# Substitutions in a minibinder designed against GrpE

Target, protein GrpE from Rhodobacterales: MTDQNEQPMDDFLNDPLADQDEDAVLRLTAERDEMRDKWMRALADAENSRKRADKDRRDAENYGGSRLARDLLPVHDALTRALDAATDEQRAAASALIEGVDLTLRELSNVFTKHGITVIRPELGEKFDPTFHEAMFEAPAPGTVAGEVIQVMDNGFRLHDRLLRPAKVGVSSTPAS

Starting design, a minibinder of 74 residues: GEFIVRIIGFSRAPELTEEDRRRFLREAEYYLQMFLRAYGGYGDPPENIEILRVYISERVPEGIHLTVEYLVRQ

Predicted complex (target, then binder):
């Protein structure tokens, strides 16, 4: 920056240094105010950046495993279906095996709970909710009204506040009377 | 009487191939039988079930959504 008005005045008795001093004070005050404003803006930017970095770190800790969790959902499904499909005869004939599978599912569910994974399973007759449910089929069903859940095909899951997978359901298409 | 069951599936392919169509229809038959078992008491063979159409119901960046419509006659 160039100070363009440093040239001497003609007469010291008119106190030209006093005029230059007053102009210099005004320039220095404006520069100080400008640098203070830039410094304050930089502090605000740094604080906003720090807050964003902290949020990103917390999100990574809570949600960094979401891809692994999604890939584990079919394992949970398979264990659930195996137990649901077992007949009383099969349970009696292979009780130790069935108990082992049941224990495995319970341990997997405990791990899910420990990491903040919760199950979404609507009750039959509950209204279909597109936020948490995915309709896999629509059919008329006696004793139901359109939009009611008539079958749960697969459980849904959440990781904390994040939807991993909606519950897969069948919904009634029966017209309301 | 008769009624329609709609079954929805998904394929990662950008277009509906014959292989994907067969896979989807096999999965759809499983869901249809689960529904009929729960709500119809249908122990009979599915000879009273007709496929009306199979189509792409939605295209998304990850693939295509498929729909099959079954006509079921009682």
């Amino acid at each position: 920056m160039t100070d363009q008005n440093e040239q001497p005045m003609d007469d010291f008795l008119n106190d030209p240094l006093a005029d230059q001093d007053e102009d210099a004070v005004l320039r220095l005050t404006a520069e100080r105010d400008e640098m203070r404003d830039k410094w304050m803006r930089a502090l605000a930017d740094a604080e906003n950046s720090r807050k964003r970095a902290d949020k990103d770190r917390r999100d990574a800790e809570n949600y960094g495993g979401s891809r692994l969790a999604r890939d584990l959902l079919p394992v949970h499904d398979a264990l659930t279906r195996a137990l649901d499909a077992a007949t009383d005869e099969q349970r009696a004939a292979a009780s130790a095996l069935i108990e082992g599978v049941d224990l495995t599912l319970r341990e997997l569910s405990n791990v899910f709970t420990k990491h903040g994974i919760t199950v979404i399973r609507p009750e039959l007759g509950e209204k279909f909710d597109p936020t948490f449910h995915e309709a896999m089929f629509e059919a008329p069903a006696p004793g139901t009204v359109a939009g009611e859940v008539i079958q749960v095909m697969d459980n849904g899951f959440r990781l904390h506040d994040r939807l991993l997978r909606p519950a897969k359901v069948g919904v009634s298409s029966t017209p309301a009377s | 009487g008769e009624f329609i069951v709609r079954i929805i599936g998904f394929s990662r392919a950008p277009e509906l191939t014959e292989e994907d169509r067969r896979r989807f229809l096999r999965e759809a038959e499983y869901y249809l039988q689960m529904f009929l078992r729960a709500y119809g008491g249908y122990g009979d063979p599915p000879e009273n079930i007709e496929i009306l159409r199979v189509y792409i119901s939605e295209r998304v960046p990850e693939g295509i959504h498929l729909t099959v419509e079954y006509l079921v006659r009682q």

The site on the target comprises the strand and loop residues from Ala135 to Pro142, together with Ile150, Gln151, Met153, Lys168 and Ser173. All structures and binding outcomes described here are computed, and none has been tested by experiment.

In the starting design, the binder's first strand runs alongside the target, with backbone hydrogen bonds from its Arg6 to target Glu138 and from its Ile8 to target Met136. Arg6 also forms a salt bridge with Glu138. Binder residues Phe3, Val5, Ile7 and Ile8 rest against target Pro140, Ala139, Phe137 and Met136, respectively.

The binder's first helix covers the adjoining nonpolar surface. Its Tyr31 and Met34 meet target Met153, and its Phe35 lies against target Phe137, Ala139 and Ile150. Binder Tyr39 contacts target Ala141 and Ile150 and hydrogen-bonds to the Ile150 backbone. All substitutions are in the binder, and each design is built on and compared with the best design so far.

## The helix face near target Phe137

Phe35Thr + Ala38Ser is expected to reduce affinity relative to the starting design. The variant cannot be placed reliably on the target, so its contacts are unknown. Threonine is probably too short to span target Phe137, Ala139 and Ile150 as Phe35 does, whereas binder Ala38 has no stable contact to lose. This points to position 35, although the pair does not separate the two effects. Neither substitution is kept.

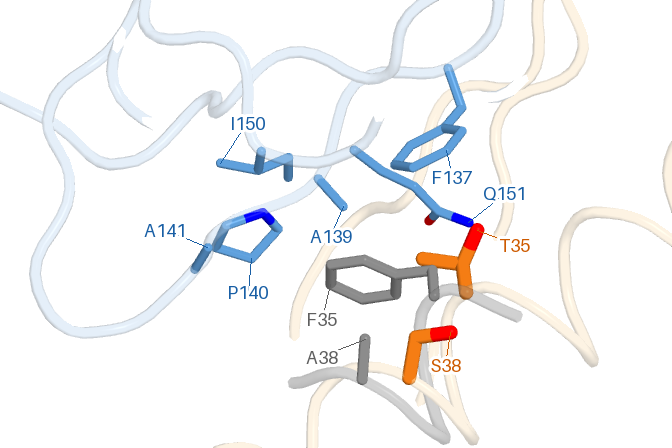
Phe35Thr + Ala38Ser near target Phe137, Ala139, Ile150 and Gln151, with old side chains in gray, new ones in orange and target residues in blue. Only one of the repeated predictions is pictured each time, with dashes for its possible hydrogen bonds; the text counts only contacts that most of the models share.

## The strand along target Met136 to Pro140

With Ile8Phe, predicted binding is reduced. Ile8 lies against target Met136 and pairs with its backbone, but Phe8 in this design only grazes target Glu134, and the binder shifts. Binder Ile4 replaces Arg6 as the backbone partner of target Glu138, Val5 leaves target Ala139, and Phe3 moves from target Pro140 to Phe137 and Ala139. The strand appears to have slipped into a less favorable register, meaning that different residues now pair across the interface. The starting design is retained.

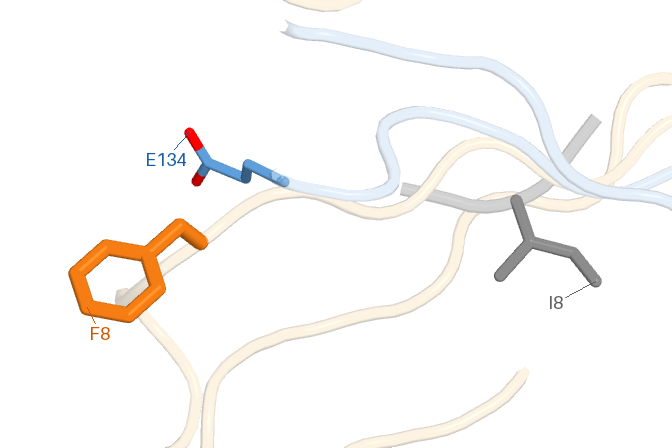
Ile8Phe beside target Glu134, with the old binder superimposed on the new pose.

Ile7Val is favored by the calculation. Valine keeps the branched shape that suits a strand but is one carbon smaller, and it only brushes target Met136 and Phe137, where isoleucine sits firmly against Phe137. Elsewhere, binder Ile8 gains contact with target Glu138 and binder Tyr31 with target Met136, while the Arg6 salt bridge is lost. The smaller side chain may let its neighbors settle more closely onto the target. Val7 is carried forward.

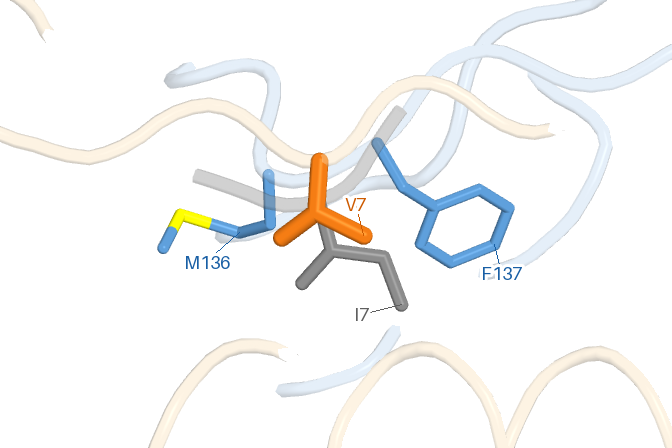
Ile7Val with target Met136 and Phe137.

Phe3Asn is predicted to be very harmful. Both side chains contact target Pro140, so the pattern of contacts does not explain the size of the loss. A plausible reason is that a small polar amide covers the nonpolar proline ring much less effectively than a phenyl group does. Phe3 stays.

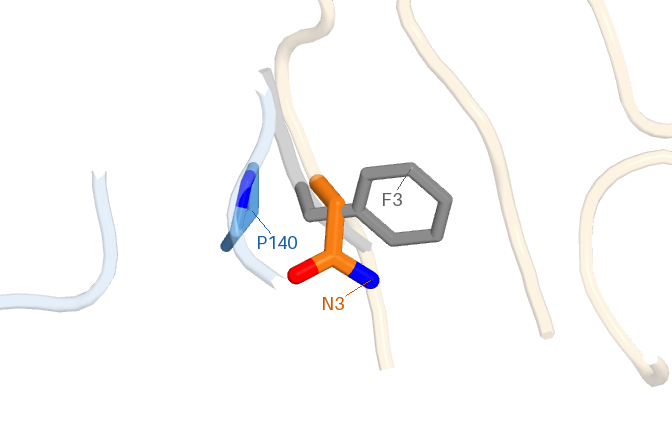
Phe3Asn next to target Pro140.

Phe3Ile leaves predicted binding essentially unchanged. Isoleucine takes over the contact with target Pro140, which suggests that a sizable nonpolar group suffices here and need not be aromatic. Binder Tyr39 gives up its packing and hydrogen bond with target Ile150 and meets target Pro142, which binder Tyr42 no longer touches. With no net gain, the best design so far keeps Phe3.

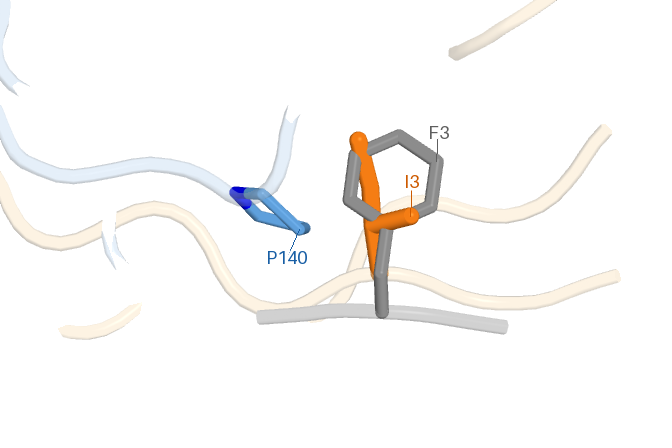
Phe3Ile next to target Pro140.

Phe3Lys is expected to reduce affinity sharply. No dependable bound arrangement emerges, so the fate of the contact with target Pro140 cannot be read. Taken with the asparagine and isoleucine variants, the result suggests that this part of the target needs a hydrophobic partner and accommodates polar or charged groups poorly. The substitution is discarded.

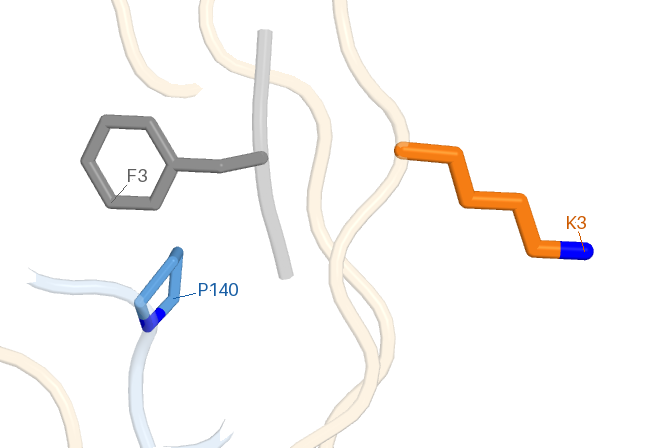
Phe3Lys near target Pro140, with the variant superimposed on the earlier design's pose.

## Strand and helix around target Met136 and Ile150

The calculation disfavors Ile8Val + Tyr39Lys. Val8 preserves the backbone hydrogen bond to target Met136, its side chain contacts Met136 in place of Glu138, and the binder's Arg6 salt bridge returns. Lys39, however, makes no lasting contact, so the tyrosine's packing against target Ala141 and Ile150 disappears along with its hydrogen bond. Position 39 is the likelier source of the loss, though this design alone cannot establish that. The pair is not adopted.

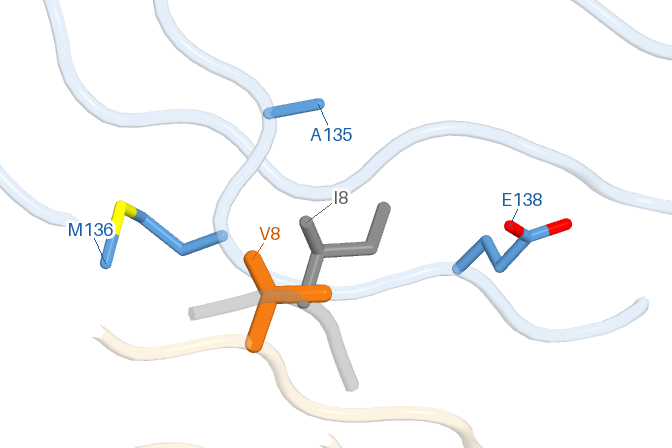
Ile8Val with target Ala135, Met136 and Glu138.

Phe35Tyr improves predicted binding. The ring still lies against target Phe137, Ala139 and Ile150, and the added hydroxyl forms a hydrogen bond to the backbone of target Pro140. The gain probably comes from engaging a polar backbone group at the edge of a nonpolar patch without sacrificing any packing. The best design so far now carries Val7 and Tyr35.

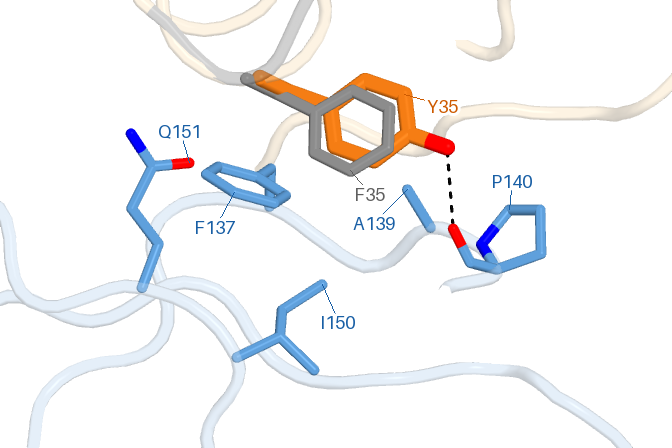
Phe35Tyr among target Phe137, Ala139, Pro140, Ile150 and Gln151.

Tyr35Ile is computed to be unfavorable. Isoleucine reaches only target Phe137, losing Ala139, Ile150 and the hydrogen bond to Pro140. Binder Met34 also parts from target Met153, and a new contact between binder Ile8 and target Ala135 evidently does not compensate. Hydrophobic character alone seems insufficient at position 35, where the reach and flat face of an aromatic ring cover more of the patch. Tyr35 is retained.

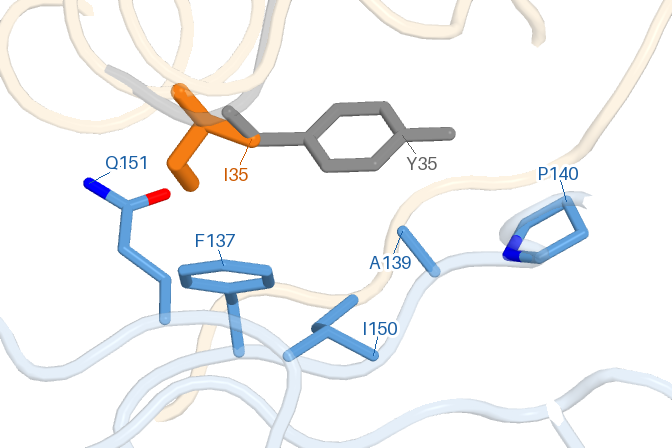
Tyr35Ile among target Phe137, Ala139, Pro140, Ile150 and Gln151.

## The periphery and the strand near target Met136

Asp20Val is predicted to be harmless, with no clear benefit. Position 20 belongs to the binder's first helix, but neither aspartate nor valine engages the target there. Removing a charge so far from the site would be expected to matter little for binding, and Asp20 is left in place.

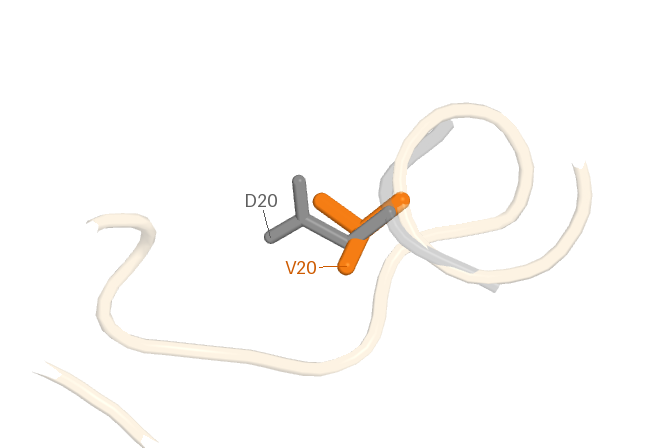
Asp20Val, with no target residue close enough to be drawn.

For Ile8Val + Tyr42Arg, predicted binding is about the same. Val8 maintains the backbone hydrogen bond to target Met136 but lacks the isoleucine's contact with target Glu138, while binder Val7 settles against target Phe137. At loop position 42, neither tyrosine nor arginine holds a stable contact. Valine thus appears tolerated at position 8, which strengthens the inference that Tyr39Lys is the damaging member of the earlier pair. Neither substitution is carried forward.

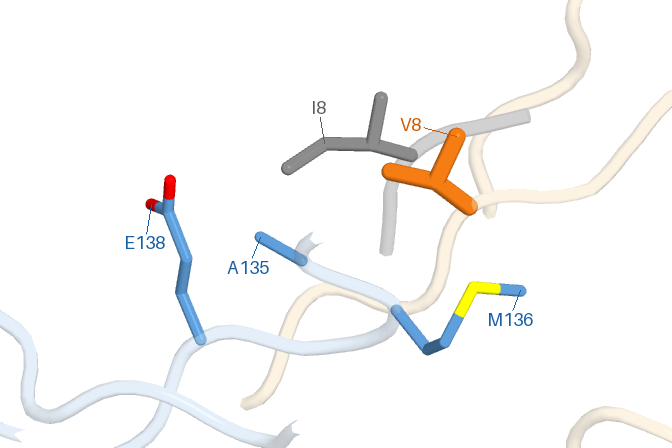
Ile8Val beside target Ala135, Met136 and Glu138.

Ala38Leu is computed to be roughly neutral. On the binder's helix, the longer side chain turns a marginal contact with target Gln151 into firm packing, but binder Tyr35 loses touch with target Ile150. The two changes may offset each other, illustrating how added bulk can make one contact at a neighbor's expense. Ala38 remains.

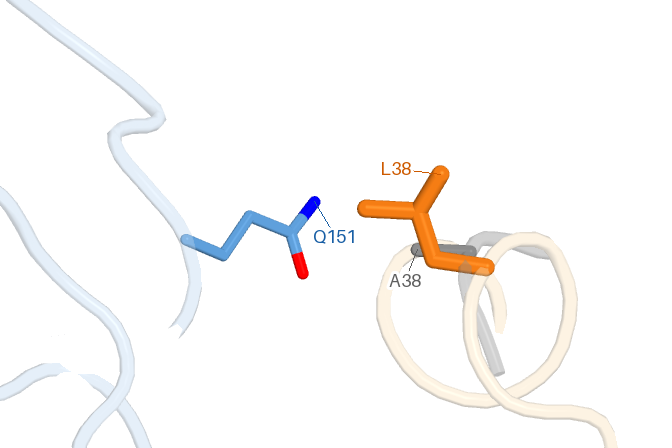
Ala38Leu next to target Gln151.

## Strand and helix around target Glu138 and Met153

Ile8Arg reduces predicted binding. Arg8 forms a salt bridge with target Glu134, replacing the backbone hydrogen bond to Met136 and the packing against Glu138. The strand slips as it does in the Ile8Phe design: binder Ile4 pairs with target Glu138 in place of Arg6, Val5 leaves target Ala139, and Phe3 trades target Pro140 for Phe137 and Ala139. The new charge pair apparently does not repay the loss of the original register, and the substitution is dropped.

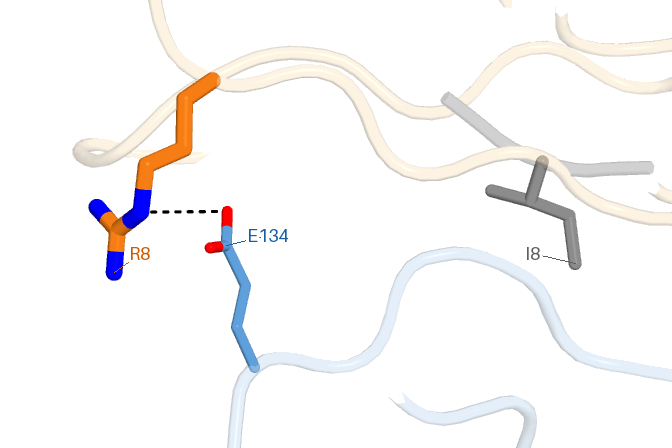
Ile8Arg beside target Glu134, with the old binder overlaid on the new pose.

Tyr31Gln is disfavored by the calculation. The tyrosine lies against target Met136 and Met153, whereas glutamine makes only glancing contact with Phe137 and Met153. Binder Tyr35 also loses target Ile150. Methionine side chains generally pack well against aromatic rings, and a flexible polar amide is probably a poor replacement for that surface. Tyr31 is kept.

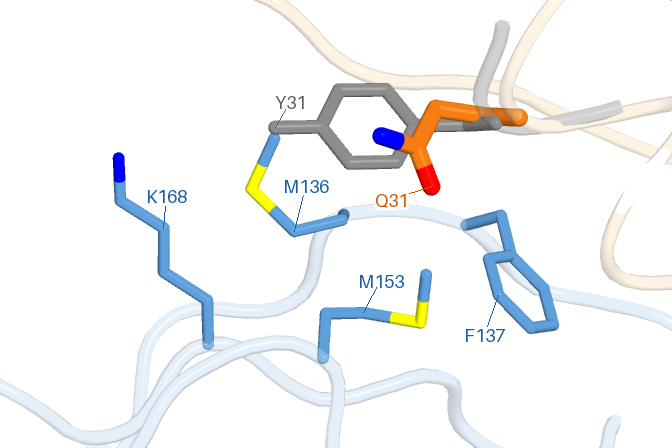
Tyr31Gln with target Met136, Phe137, Met153 and Lys168.

Arg6Asp produces a large drop in predicted binding. Arg6 pairs with the backbone of target Glu138, while the aspartate variant has no reliably modelled position on the target. Repulsion between neighboring carboxylates is a likely cause, perhaps compounded by aspartate's low preference for strands. Loss of a salt bridge is not a sufficient explanation, because the best design so far already lacks it. Arg6 stays.

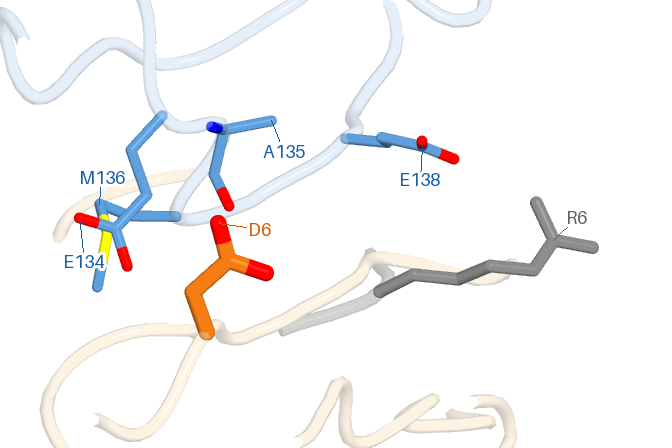
Arg6Asp near target Glu134, Ala135, Met136 and Glu138, with the variant overlaid on the earlier design's pose.

Ile8Phe + Tyr42Asp is expected to enhance affinity. Phe8 keeps the backbone hydrogen bond to target Met136 and spreads across Ala135, Met136, Phe137 and Glu138, where the isoleucine side chain meets only Glu138. The salt bridge between binder Arg6 and target Glu138 returns. Asp42, like the tyrosine it replaces, has no persistent target contact.

The contacts suggest that Phe8 supplies the gain, yet the same substitution shifts the strand and is disfavored in the starting design. The present design differs from that variant by Val7, Tyr35 and Asp42, and the comparison does not reveal which of them lets the ring fit without slipping. Both new substitutions are carried forward.

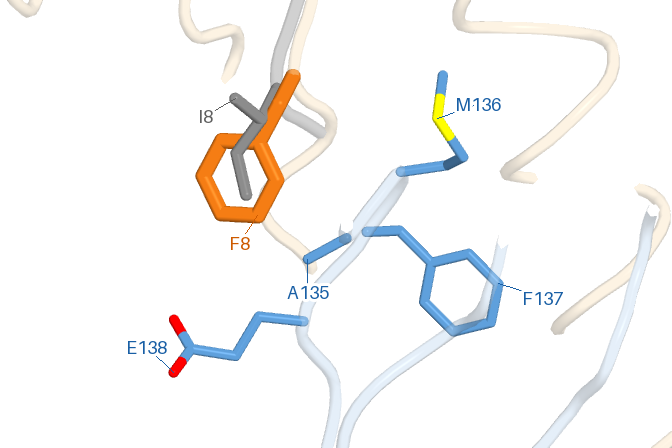
Ile8Phe with target Ala135, Met136, Phe137 and Glu138.

Val7Ile + Phe8Lys is predicted to be harmful. Ile7 loses even the light contact that valine makes with target Met136 and Phe137. Lys8 gives up the ring's broad packing and the backbone hydrogen bond, and instead lies against target Glu134 in a salt bridge. The strand slips again, with binder Ile4 displacing Arg6 at target Glu138, Val5 leaving target Ala139 and Phe3 leaving target Pro140. The resemblance to Ile8Arg suggests that a positive charge at position 8 encourages this shift, although Ile7 may contribute. The pair is rejected.

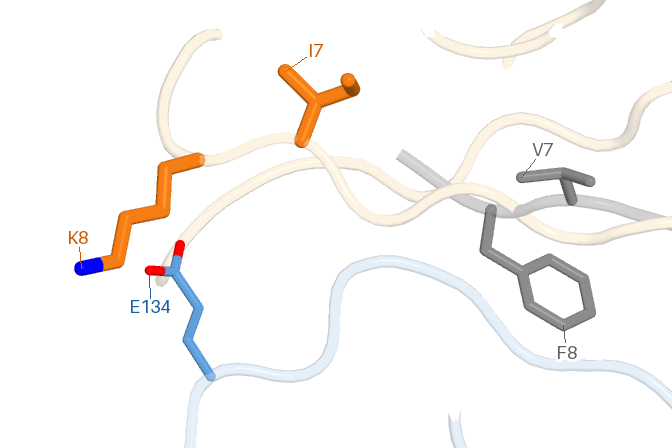
Val7Ile + Phe8Lys near target Glu134, with the old binder superimposed on the new pose.

## The interface as a whole

The best design overall carries Ile7Val + Ile8Phe + Phe35Tyr + Tyr42Asp. Its predicted binding is greatly improved over the starting design, and its interface is modelled with confidence. The strand holds its original register, and binder Met34 makes a backbone hydrogen bond with target Gln151 in addition to contacting Met153.

Final sequence: GEFIVRVFGFSRAPELTEEDRRRFLREAEYYLQMYLRAYGGDGDPPENIEILRVYISERVPEGIHLTVEYLVRQ

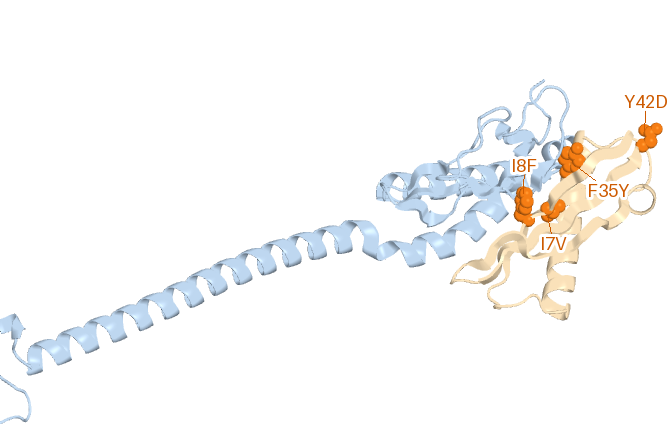
The whole final complex, with the target in pale blue, the binder in pale orange and the side chains that differ from the start as orange spheres.

Against this target, the predictions favor a binder strand whose positions 6 and 8 pair with the backbones of target Glu138 and Met136. Along that strand, they favor phenylalanine or isoleucine at position 3 against target Pro140, arginine at position 6 beside target Glu138, and the compact valine at position 7. Position 8 is best kept nonpolar, with phenylalanine giving the broadest packing provided the register holds.

On the helix, the predictions favor aromatic side chains: Tyr31 over target Met136 and Met153, Tyr35 across target Phe137, Ala139 and Ile150 with its hydroxyl reaching the Pro140 backbone, and probably Tyr39 against target Ala141 and Ile150. Binder positions 20, 38 and 42 appear more permissive. The features to avoid, according to the calculation, are a polar or charged residue at position 3, an acid at position 6, a positive charge at position 8, and loss of the helix's aromatic rings.